User: What catches the eye on this target, a VapC family toxin from Aurantimonadaceae (the toxin half of a type II toxin-antitoxin system), is a phenylalanine sitting where a binder can reach it. A 75-residue helical minibinder is modelled against that patch. The two sequences are:
Target: MSECVLDASALLALIFDEPGRDRVARTLPGAMISTINLAEVATRLFDVGIPAETVSQIFTELQLSIVPFDADQAMTAASYREPTRSAGLSLGDRACLAVARHLGVPVLMADRAWSDLAGPLALEIVLIRGV
Starting binder: SLRSMARLIRPMLRFYRDSKRAGADPRKIDDASGTLRFLLRFFRSQIAASTSPDVPQARRDLAELERTYREIAAA

Backbone model:
């Protein structure tokens, strides 16, 4: 099933060959990512030393569905700050959740068990590794 | 392109080796290693899908790069 939104940690797990990468790979082609989270992934790849041309080529070859971040999503992400404050979600994390909300699709993520947030936010959240 | 992939992976192998020898942050070393494994698999996938006249050279480049990666990883 490729209809899902990846947070930055999920895409990085694929690219850095970390646990959960096979689960992420099964969502490609067509898995969605916000331009906000794409910037986060690109930043991590730049930090490793990968040139921008190659980063762009990687994103193209993975056939990601890139979702432009818009004002309606920005308002949703802002509204998520209070319900997620104790979990410590970044703006990028909340942007990912906002995209998933607006498109009605699950979120795939690697690190935190955010399943407690699924009910309050009316979202499906899937951990790609460890339960 | 196939040629650009080989040119990109070589300096990253050098970075990985230098980082291991210097005892850099283990997390950065793991990230570099994972990225190299991803790029090598990606390069192999591009070669398999290509009809370019560069394919024979790209196969030789990939074999060399894979061997170098294994040597650094084992060190």
């Amino acid at each position: 099933m490729s209809e899902c939104v990846l947070d930055a940690s999920a895409l990085l797990a694929l690219i850095f060959d970390e646990p959960g990468r096979d689960r992420v790979a099964r969502t490609l082609p067509g898995a969605m990512i916000s331009t906000i989270n794409l910037a986060e992934v690109a930043t991590r790849l730049f930090d490793v030393g990968i040139p921008a041309e190659t980063v762009s080529q990687i994103f193209t070859e993975l056939q990601l569905s890139i979702v432009p971040f818009d004002a309606d999503q920005a308002m949703t992400a802002a509204s998520y700050r209070e319900p997620t404050r104790s979990a410590g979600l970044s703006l990028g994390d909340r942007a990912c959740l906002a995209v998933a909300r607006h498109l009605g699709v699950p979120v795939l993520m690697a690190d935190r068990a955010w399943s407690d947030l699924a009910g309050p936010l009316a979202l499906e959240i899937v951990l790609i590794r460890g339960v | 392109s196939l040629r650009s992939m080989a040119r990109l992976i070589r300096p990253m192998l050098r970075f990985y080796r230098d980082s291991k020898r210097a005892g850099a942050d283990p997390r950065k070393i793991d990230d570099a290693s994972g990225t190299l494994r991803f790029l090598l698999r990606f390069f192999r996938s591009q070669i398999a899908a290509s009809t370019s006249p560069d394919v024979p050279q790209a196969r030789r480049d990939l074999a060399e790069l894979e061997r170098t990666y294994r040597e650094i990883a084992a060190a």
What does the starting binder do at that phenylalanine, and around it?

Advisor: The phenylalanine is the target's Phe16, with Ile15 and Asp17 as its neighbours, so greasy surface and negative charge lie side by side. The binder's second helix covers this stretch. Its Asp31 rests against the target's Phe16 and Val48 and forms a salt bridge with Arg44, though it also sits near Glu18, which carries the same charge. The binder's Arg37 and Arg41 both pair with the target's Asp17, and Arg41 lies close to the like-charged Arg21. Further along, the binder's Phe38 covers the target's Ile15 and Leu62, and its Phe42 lies against Glu61. From the first helix, Leu8 meets the target's Thr54 and Met12 meets Ile50. Structures and outcomes alike are computed: they express how good the interface is predicted to be, and no experiment stands behind them. This starting design is the first reference.

User: What happens to binding if we go with Leu8→Trp, on the binder's first helix?

Advisor: Binding is predicted to get weaker, so the reference keeps Leu8. In the reference, Leu8 lies against the target's Thr54. With tryptophan there, the model no longer settles on a trustworthy placement of the binder, so there are no new contacts to read. A likely reason is size: tryptophan is much bulkier than leucine and may not fit the space beside Thr54.

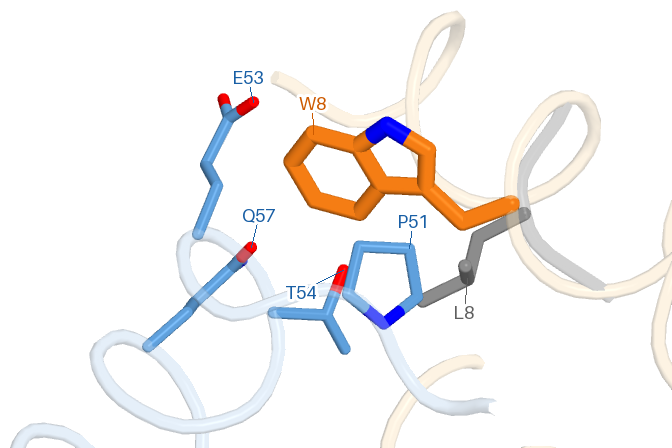
Leu8→Trp laid onto the earlier design's pose, with the old side chain in gray, the new one in orange and the target's Pro51, Glu53, Thr54 and Gln57 in blue. Dashes in these pictures mark polar contacts in a single prediction; the text counts only contacts that most of the models share.

User: Compare the Arg37→Tyr mutant, changed on the second helix, with the reference: which is predicted to bind the target more tightly?

Advisor: The reference is, so Arg37 stays. Arg37 reaches the target's Asp17, both touching it and pairing with its negative charge. The tyrosine mutant has no reliable modelled pose, so what replaces that pairing cannot be said. Tyrosine brings a large ring and no positive charge, and the ring may suit this spot poorly, but the contacts cannot settle the matter.

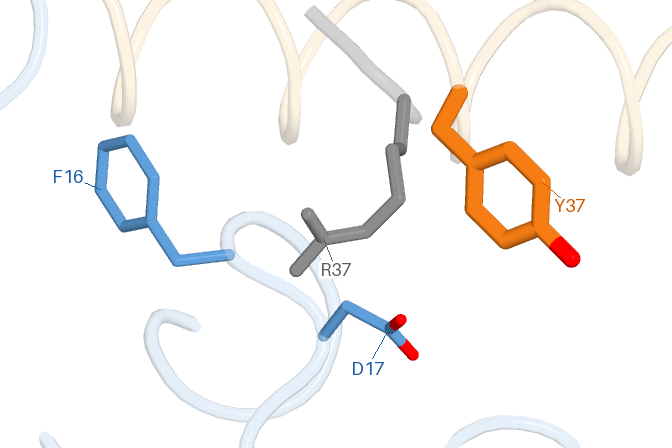
Arg37→Tyr on the binder, shown with the target's Phe16 and Asp17.

User: Is the Thr35→Ile mutant predicted to bind the target more strongly? This residue is also on helix 2.

Advisor: Yes, it is predicted to bind much more strongly, and the reference now carries Ile35. Thr35 only grazes the target's Ile15, Phe16 and Ile50. Ile35 settles firmly against Phe16 and Leu45. Elsewhere, the binder's Asp31 is no longer crowded by the like-charged Glu18. The probable reason is that isoleucine swaps a polar hydroxyl for more greasy surface, which suits a patch lined with Phe16 and Leu45.

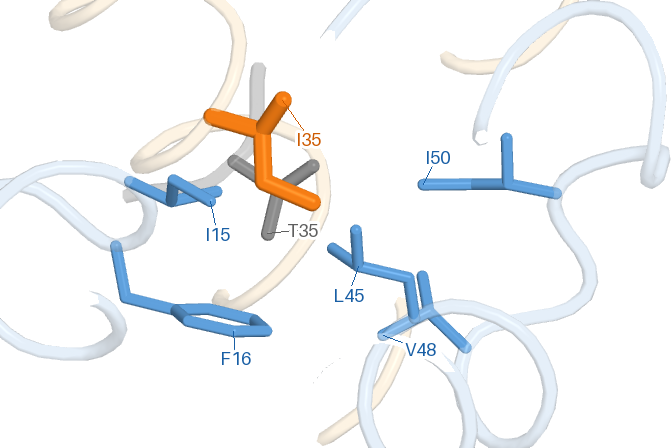
Thr35→Ile on the binder, shown with the target's Ile15, Phe16, Leu45, Val48 and Ile50.

User: My colleague thinks the Arg37→His mutant binds the target more poorly than the reference. Is that true?

Advisor: Not according to the prediction: binding comes out comparable, and Arg37 stays in the reference. Arginine holds the target's Asp17 through a salt bridge. Histidine still sits against Asp17 and forms a hydrogen bond with it. Around it, the binder's Arg41 picks up a salt bridge with the target's Asp22, and the binder's Arg27 is no longer close to the like-charged Arg44. Histidine is smaller than arginine but still polar, which may be enough to keep a useful contact with an acidic residue.

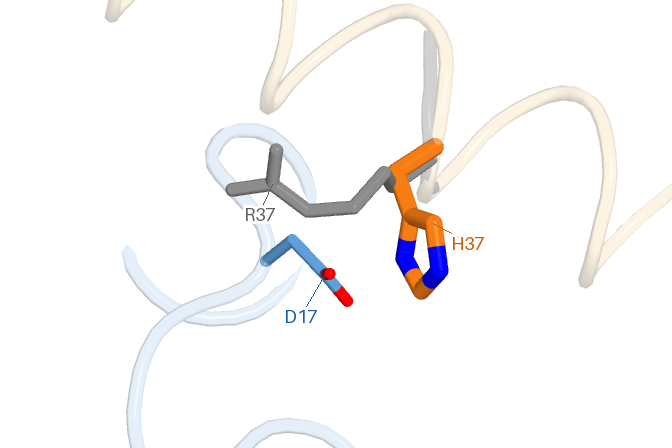
Arg37→His on the binder, shown with the target's Asp17.

User: Should the Gly34→Ser mutant, next door to Ile35, be considered a downgrade from the reference?

Advisor: No, it is a predicted upgrade, and Ser34 joins Ile35 in the reference. Gly34 has only light contact with the target's Ile15, Phe16 and Asp17. Ser34 lies properly against Phe16. Glycine has no side chain to offer, so the likely gain is a little extra surface, small enough to fit close to the aromatic ring.

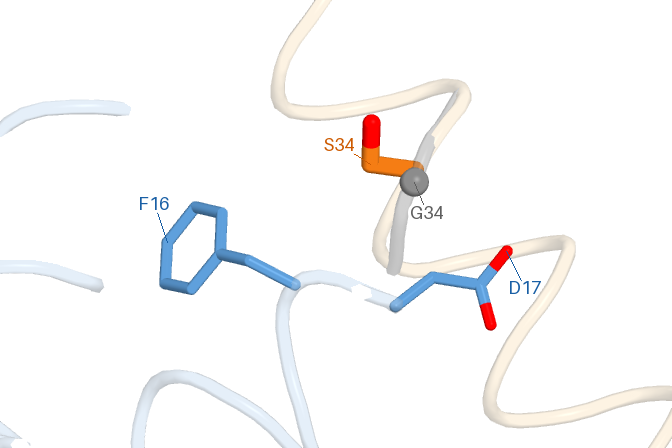
Gly34→Ser on the binder, shown with the target's Phe16 and Asp17.

User: What happens to binding if we go with Pro11→Ala, in the middle of helix 1?

Advisor: It is predicted to improve, and the reference now carries Ala11, Ser34 and Ile35. Pro11 has no lasting contact with the target, and Ala11 adds only a light touch on Thr54. The clearer changes are elsewhere: the binder's Phe15 now lies against the target's Ile50, and its Phe42 against Leu28. Proline fits awkwardly inside a helix, so alanine may let the binder's helices sit better. That is an inference, since the contact at position 11 itself is slight.

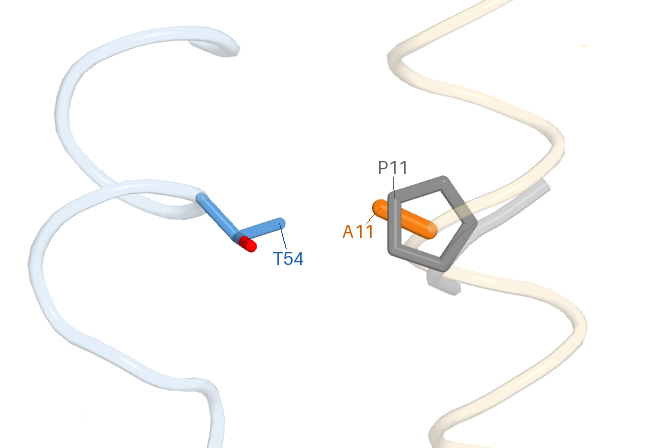
Pro11→Ala on the binder, shown with the target's Thr54.

User: Compare the Gln46→Asn mutant with the reference: which is predicted to bind more tightly?

Advisor: Neither; they look equivalent in the prediction, and Gln46 is kept. Gln46, towards the end of helix 2, just brushes the target's Glu61. The shorter asparagine loses even that. Both side chains are polar and uncharged, and the contact given up is so faint that its loss plausibly costs little.

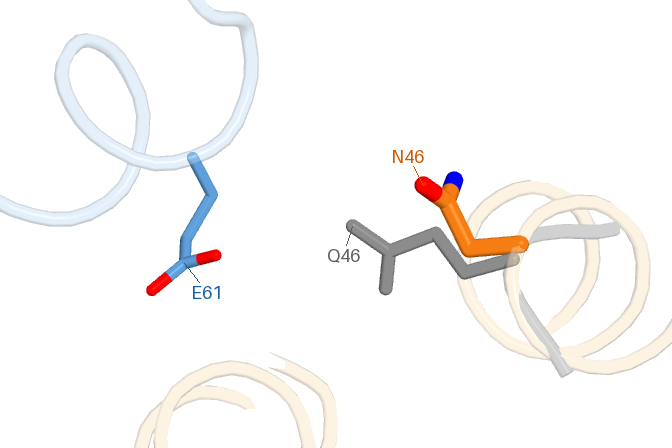
Gln46→Asn on the binder, shown with the target's Glu61.

User: Is the Met5→Leu mutant, near the start of helix 1, predicted to bind the target more strongly?

Advisor: No, it is predicted to be comparable, so Met5 stays. Methionine and leucine both lie against the target's Glu61. Two contacts fade elsewhere: the binder's Lys28 loses its hydrogen bond to the backbone of the target's Asp47, and Phe42 comes away from Leu28. The exchange itself is mild, one greasy side chain of similar size for another, which fits the flat result.

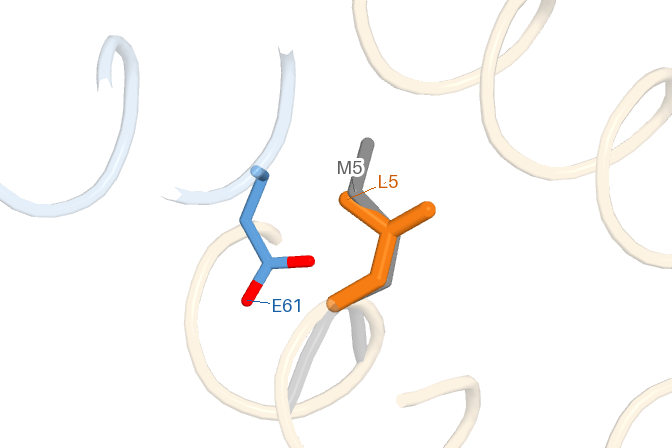
Met5→Leu on the binder, shown with the target's Glu61.

User: My colleague expects the Ile35→Ala mutant to bind more poorly than the reference. Is your colleague-checking opinion the same?

Advisor: Yes, your colleague's view matches the prediction: binding is much weaker, and Ile35 stays. In the current reference, Ile35 presses against the target's Ile15 and Phe16. Alanine merely skims both. The binder's Phe15 gains contact with the target's Pro51, but that does not make up the difference. Alanine is greasy too, so the likely shortfall is size: it is too small to fill the space isoleucine occupies.

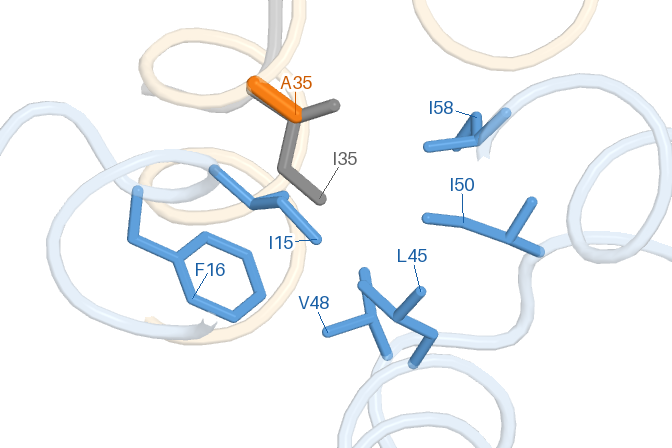
Ile35→Ala on the binder, shown with the target's Ile15, Phe16, Leu45, Val48, Ile50 and Ile58.

User: Would the Lys28→Arg mutant, at the start of helix 2, count as a downgrade from the reference?

Advisor: No, the prediction makes it a sideways move, and Lys28 is kept. Lysine forms a hydrogen bond to the backbone of the target's Asp47 and lies against Val48. Arginine does both as well. The two side chains are long and positively charged, so a similar result is what one would expect.

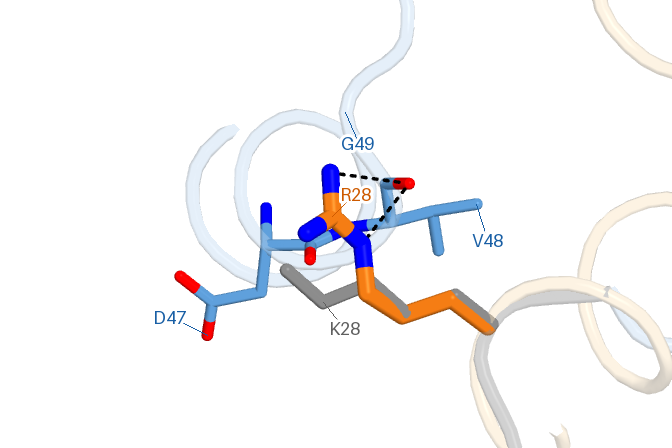
Lys28→Arg on the binder, shown with the target's Asp47, Val48 and Gly49.

User: What happens to binding if we go with Phe38→Lys, one helical turn on from Ser34?

Advisor: Binding is predicted to get far weaker, and Phe38 stays. Phe38 covers the target's Leu14, Ile15 and Leu62, all greasy. The lysine mutant gives no dependable pose, so its contacts cannot be compared. The probable cause is polarity: lysine would bring a positive charge to a place where an aromatic ring meets oily side chains.

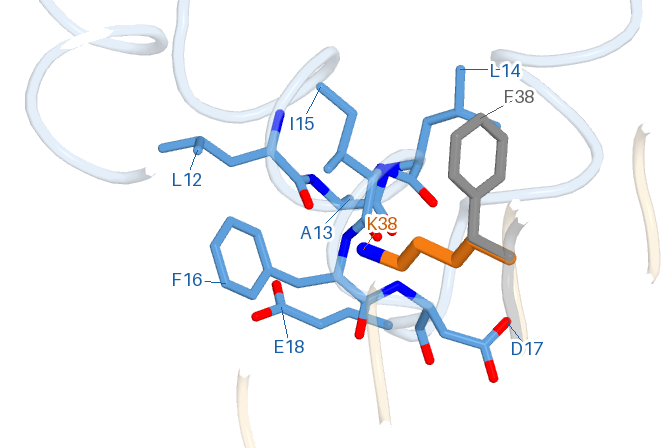
Phe38→Lys laid onto the earlier design's pose, shown with the target's Leu12, Ala13, Leu14, Ile15, Phe16, Asp17 and Glu18.

User: Compare the Ile35→Val mutant with the reference: which is predicted to bind the target more tightly?

Advisor: Neither; the two are predicted to be about equal, and Ile35 remains. Valine keeps the contacts with the target's Ile15 and Phe16, and the binder's Phe15 also reaches Pro51. Valine is only slightly smaller than isoleucine and just as greasy, so it probably still fills enough of the space.

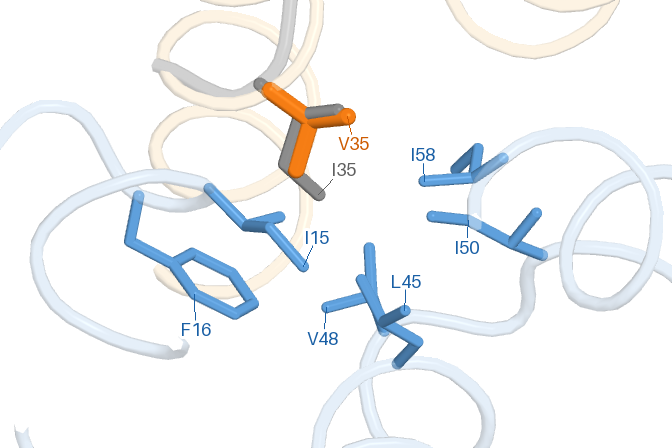
Ile35→Val on the binder, shown with the target's Ile15, Phe16, Leu45, Val48, Ile50 and Ile58.

User: Is the Gln46→Arg mutant predicted to bind more strongly?

Advisor: No, it is predicted to be comparable, and Gln46 stays. On paper the contacts look richer: where glutamine just brushes the target's Glu61, arginine forms a salt bridge with it and a hydrogen bond to its backbone. The contacts therefore do not explain the flat result. It does show that an added salt bridge need not raise the predicted binding.

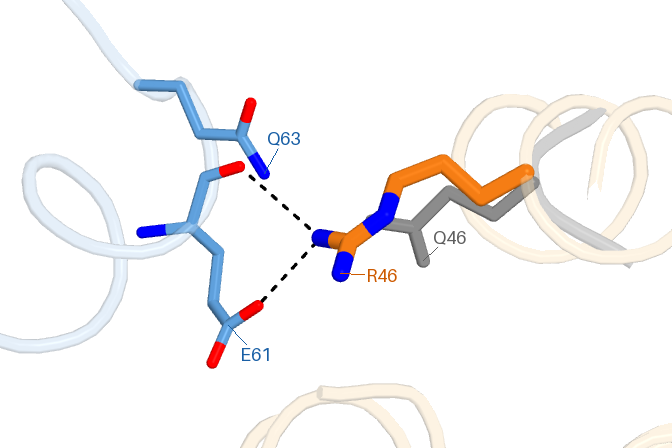
Gln46→Arg on the binder, shown with the target's Glu61 and Gln63.

User: Is it true, as my colleague thinks, that the Phe15→Ile mutant on helix 1 binds more poorly than the reference?

Advisor: The prediction does not support that; binding is comparable, and Phe15 is kept. Phe15 lies against the target's Val48, Gly49 and Ile50. Isoleucine shifts to Ile50 and Pro51. Meanwhile the binder's Ile35 gains contact with Val48, and its Lys28 loses the hydrogen bond to the backbone of Asp47. Both side chains are sizeable and greasy, so this part of the target may accept either without needing an aromatic ring.

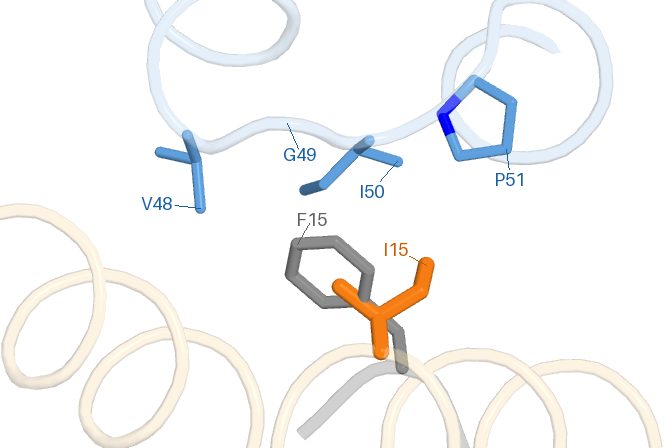
Phe15→Ile on the binder, shown with the target's Val48, Gly49, Ile50 and Pro51.

User: We would like to know whether the Ile35→Gln mutant should be considered a downgrade from the reference.

Advisor: Yes, a large one by prediction, and Ile35 stays. Isoleucine's contacts with the target's Ile15 and Phe16 have no readable replacement, because the glutamine mutant lacks a convincing pose. Glutamine is not a small side chain, so the likelier trouble is its polar end, which would have to face a greasy patch.

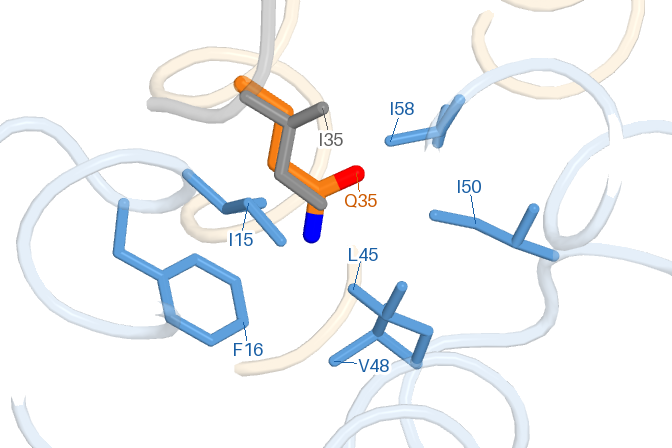
Ile35→Gln on the binder, shown with the target's Ile15, Phe16, Leu45, Val48, Ile50 and Ile58.

User: What happens to binding if we go with Arg37→Asn?

Advisor: Nothing much, by prediction; it is about the same, and Arg37 is kept. Arginine's salt bridge with the target's Asp17 gives way to a faint contact from the shorter, uncharged asparagine. The binder's Arg41 also pairs with Asp17 in the reference, which may be why the charge at position 37 can be spared.

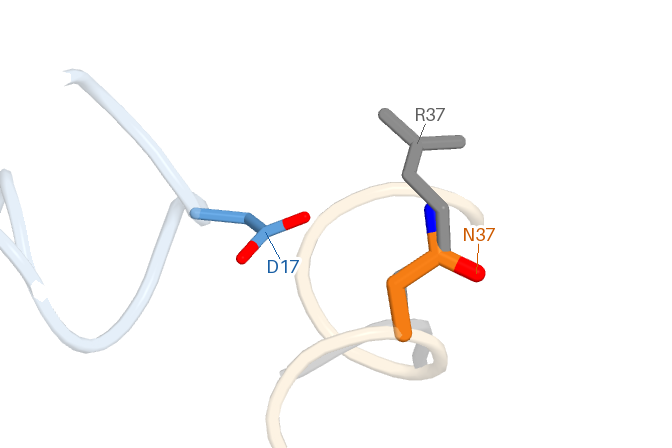
Arg37→Asn on the binder, shown with the target's Asp17.

User: Compare the Leu65→Gln mutant, on helix 3, with the reference: which is predicted to bind more tightly?

Advisor: Neither; they are predicted to be equivalent, and Leu65 stays. Neither leucine nor glutamine has a steady contact with the target here. The only shift is that the binder's Phe15 touches the target's Pro51. A residue this far from the interface probably has little direct say in binding, even when a greasy side chain becomes polar.

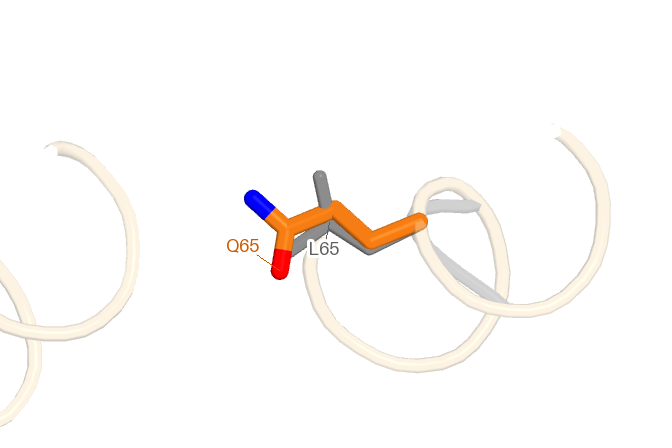
Leu65→Gln on the binder, with no target residue close enough to be drawn.

User: Is the Lys28→Tyr mutant predicted to bind the target more strongly?

Advisor: No, it is predicted to be comparable, and Lys28 remains. Lysine's hydrogen bond to the backbone of the target's Asp47 disappears, but tyrosine lies against both Asp47 and Val48. The binder's Phe15 also gains contact with Pro51. Tyrosine's broad ring may offset the lost hydrogen bond with surface contact.

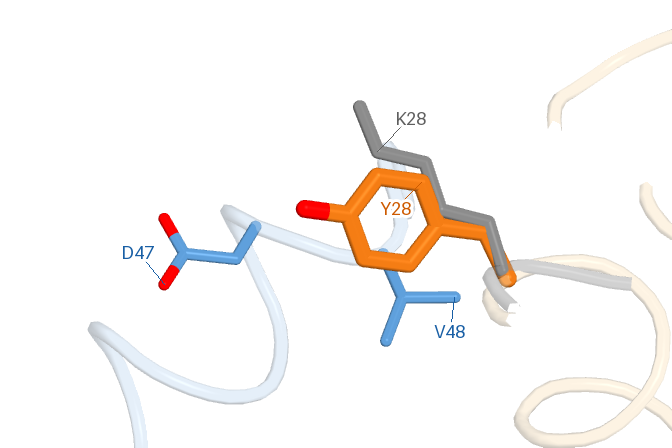
Lys28→Tyr on the binder, shown with the target's Asp47 and Val48.

User: My colleague believes the Leu8→Thr mutant binds more poorly than the reference. I would value your opinion.

Advisor: The prediction says otherwise: binding is comparable, and Leu8 is kept. In the current reference, Leu8 lies against the target's Gln57, Ile58 and Glu61, and threonine meets the same residues. Nearby, the binder's Met5 gains a hydrogen bond from its backbone to Glu61, Met12 reaches Ile58 and Phe15 reaches Pro51, while Asp31 loses its salt bridge with Arg44. Threonine is smaller and more polar than leucine, yet this mixed surface of greasy and polar residues seems to accept it.

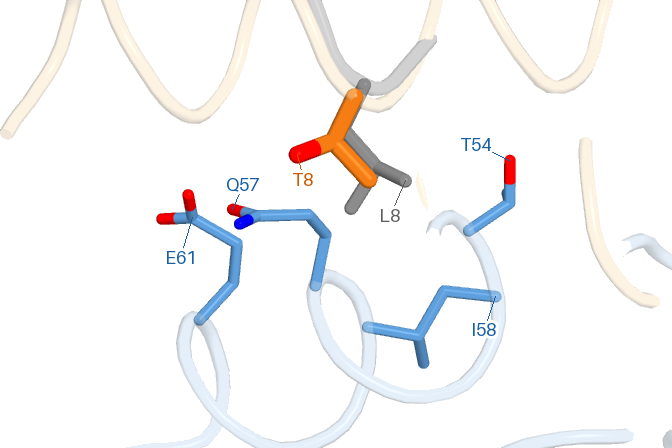
Leu8→Thr on the binder, shown with the target's Thr54, Gln57, Ile58 and Glu61.

User: Which design stands as the best, and how does it compare with the start?

Advisor: The best is the reference carrying Pro11→Ala, Gly34→Ser and Thr35→Ile, and it is predicted to bind far better than the starting design. Its modelled interface is a confident one, but whether it binds in reality is unknown.
Final binder: SLRSMARLIRAMLRFYRDSKRAGADPRKIDDASSILRFLLRFFRSQIAASTSPDVPQARRDLAELERTYREIAAA

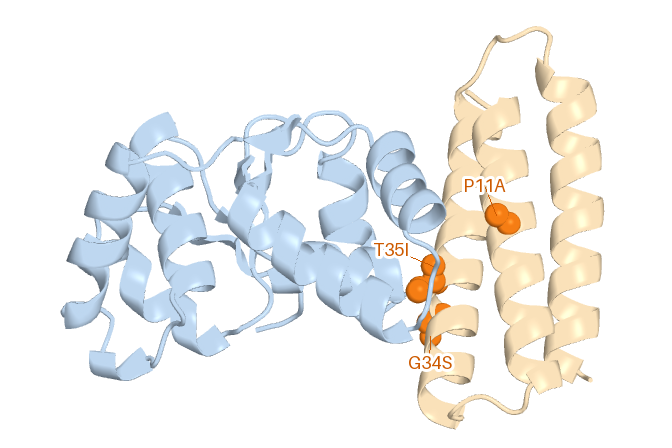
The whole final complex, with the target in pale blue, the binder in pale orange and the side chains that differ from the start as orange spheres.

User: So what does this target want from a binder?

Advisor: The predictions favor a greasy core on helix 2, facing the target's Ile15 and Phe16. Position 35 matters most clearly: isoleucine or valine suits it, alanine appears too small, glutamine too polar, and the original threonine is much weaker than isoleucine. Position 38 favors phenylalanine against Leu14, Ile15 and Leu62, and a lysine there is best avoided, though it is the only alternative tried. Position 34 favors serine over glycine, a small side chain beside Phe16.

On helix 1, position 11 favors alanine over proline, perhaps for the helix's sake more than for contact. Position 8 accepts leucine or threonine, while tryptophan, tried only in the starting design, looks too large. Position 15 takes phenylalanine or isoleucine, and position 5 takes methionine or leucine.

The charged and polar positions are more forgiving. Facing the target's Asp17, position 37 tolerates arginine, histidine or asparagine but not tyrosine, so a positive charge is reasonable there without being essential. Position 28, beside Asp47 and Val48, accepts lysine, arginine or tyrosine. Changes at 46 and 65 make no real difference, even when one adds a salt bridge. The predictions therefore favor protecting the fit around Ile15 and Phe16 before adding charge at the edges.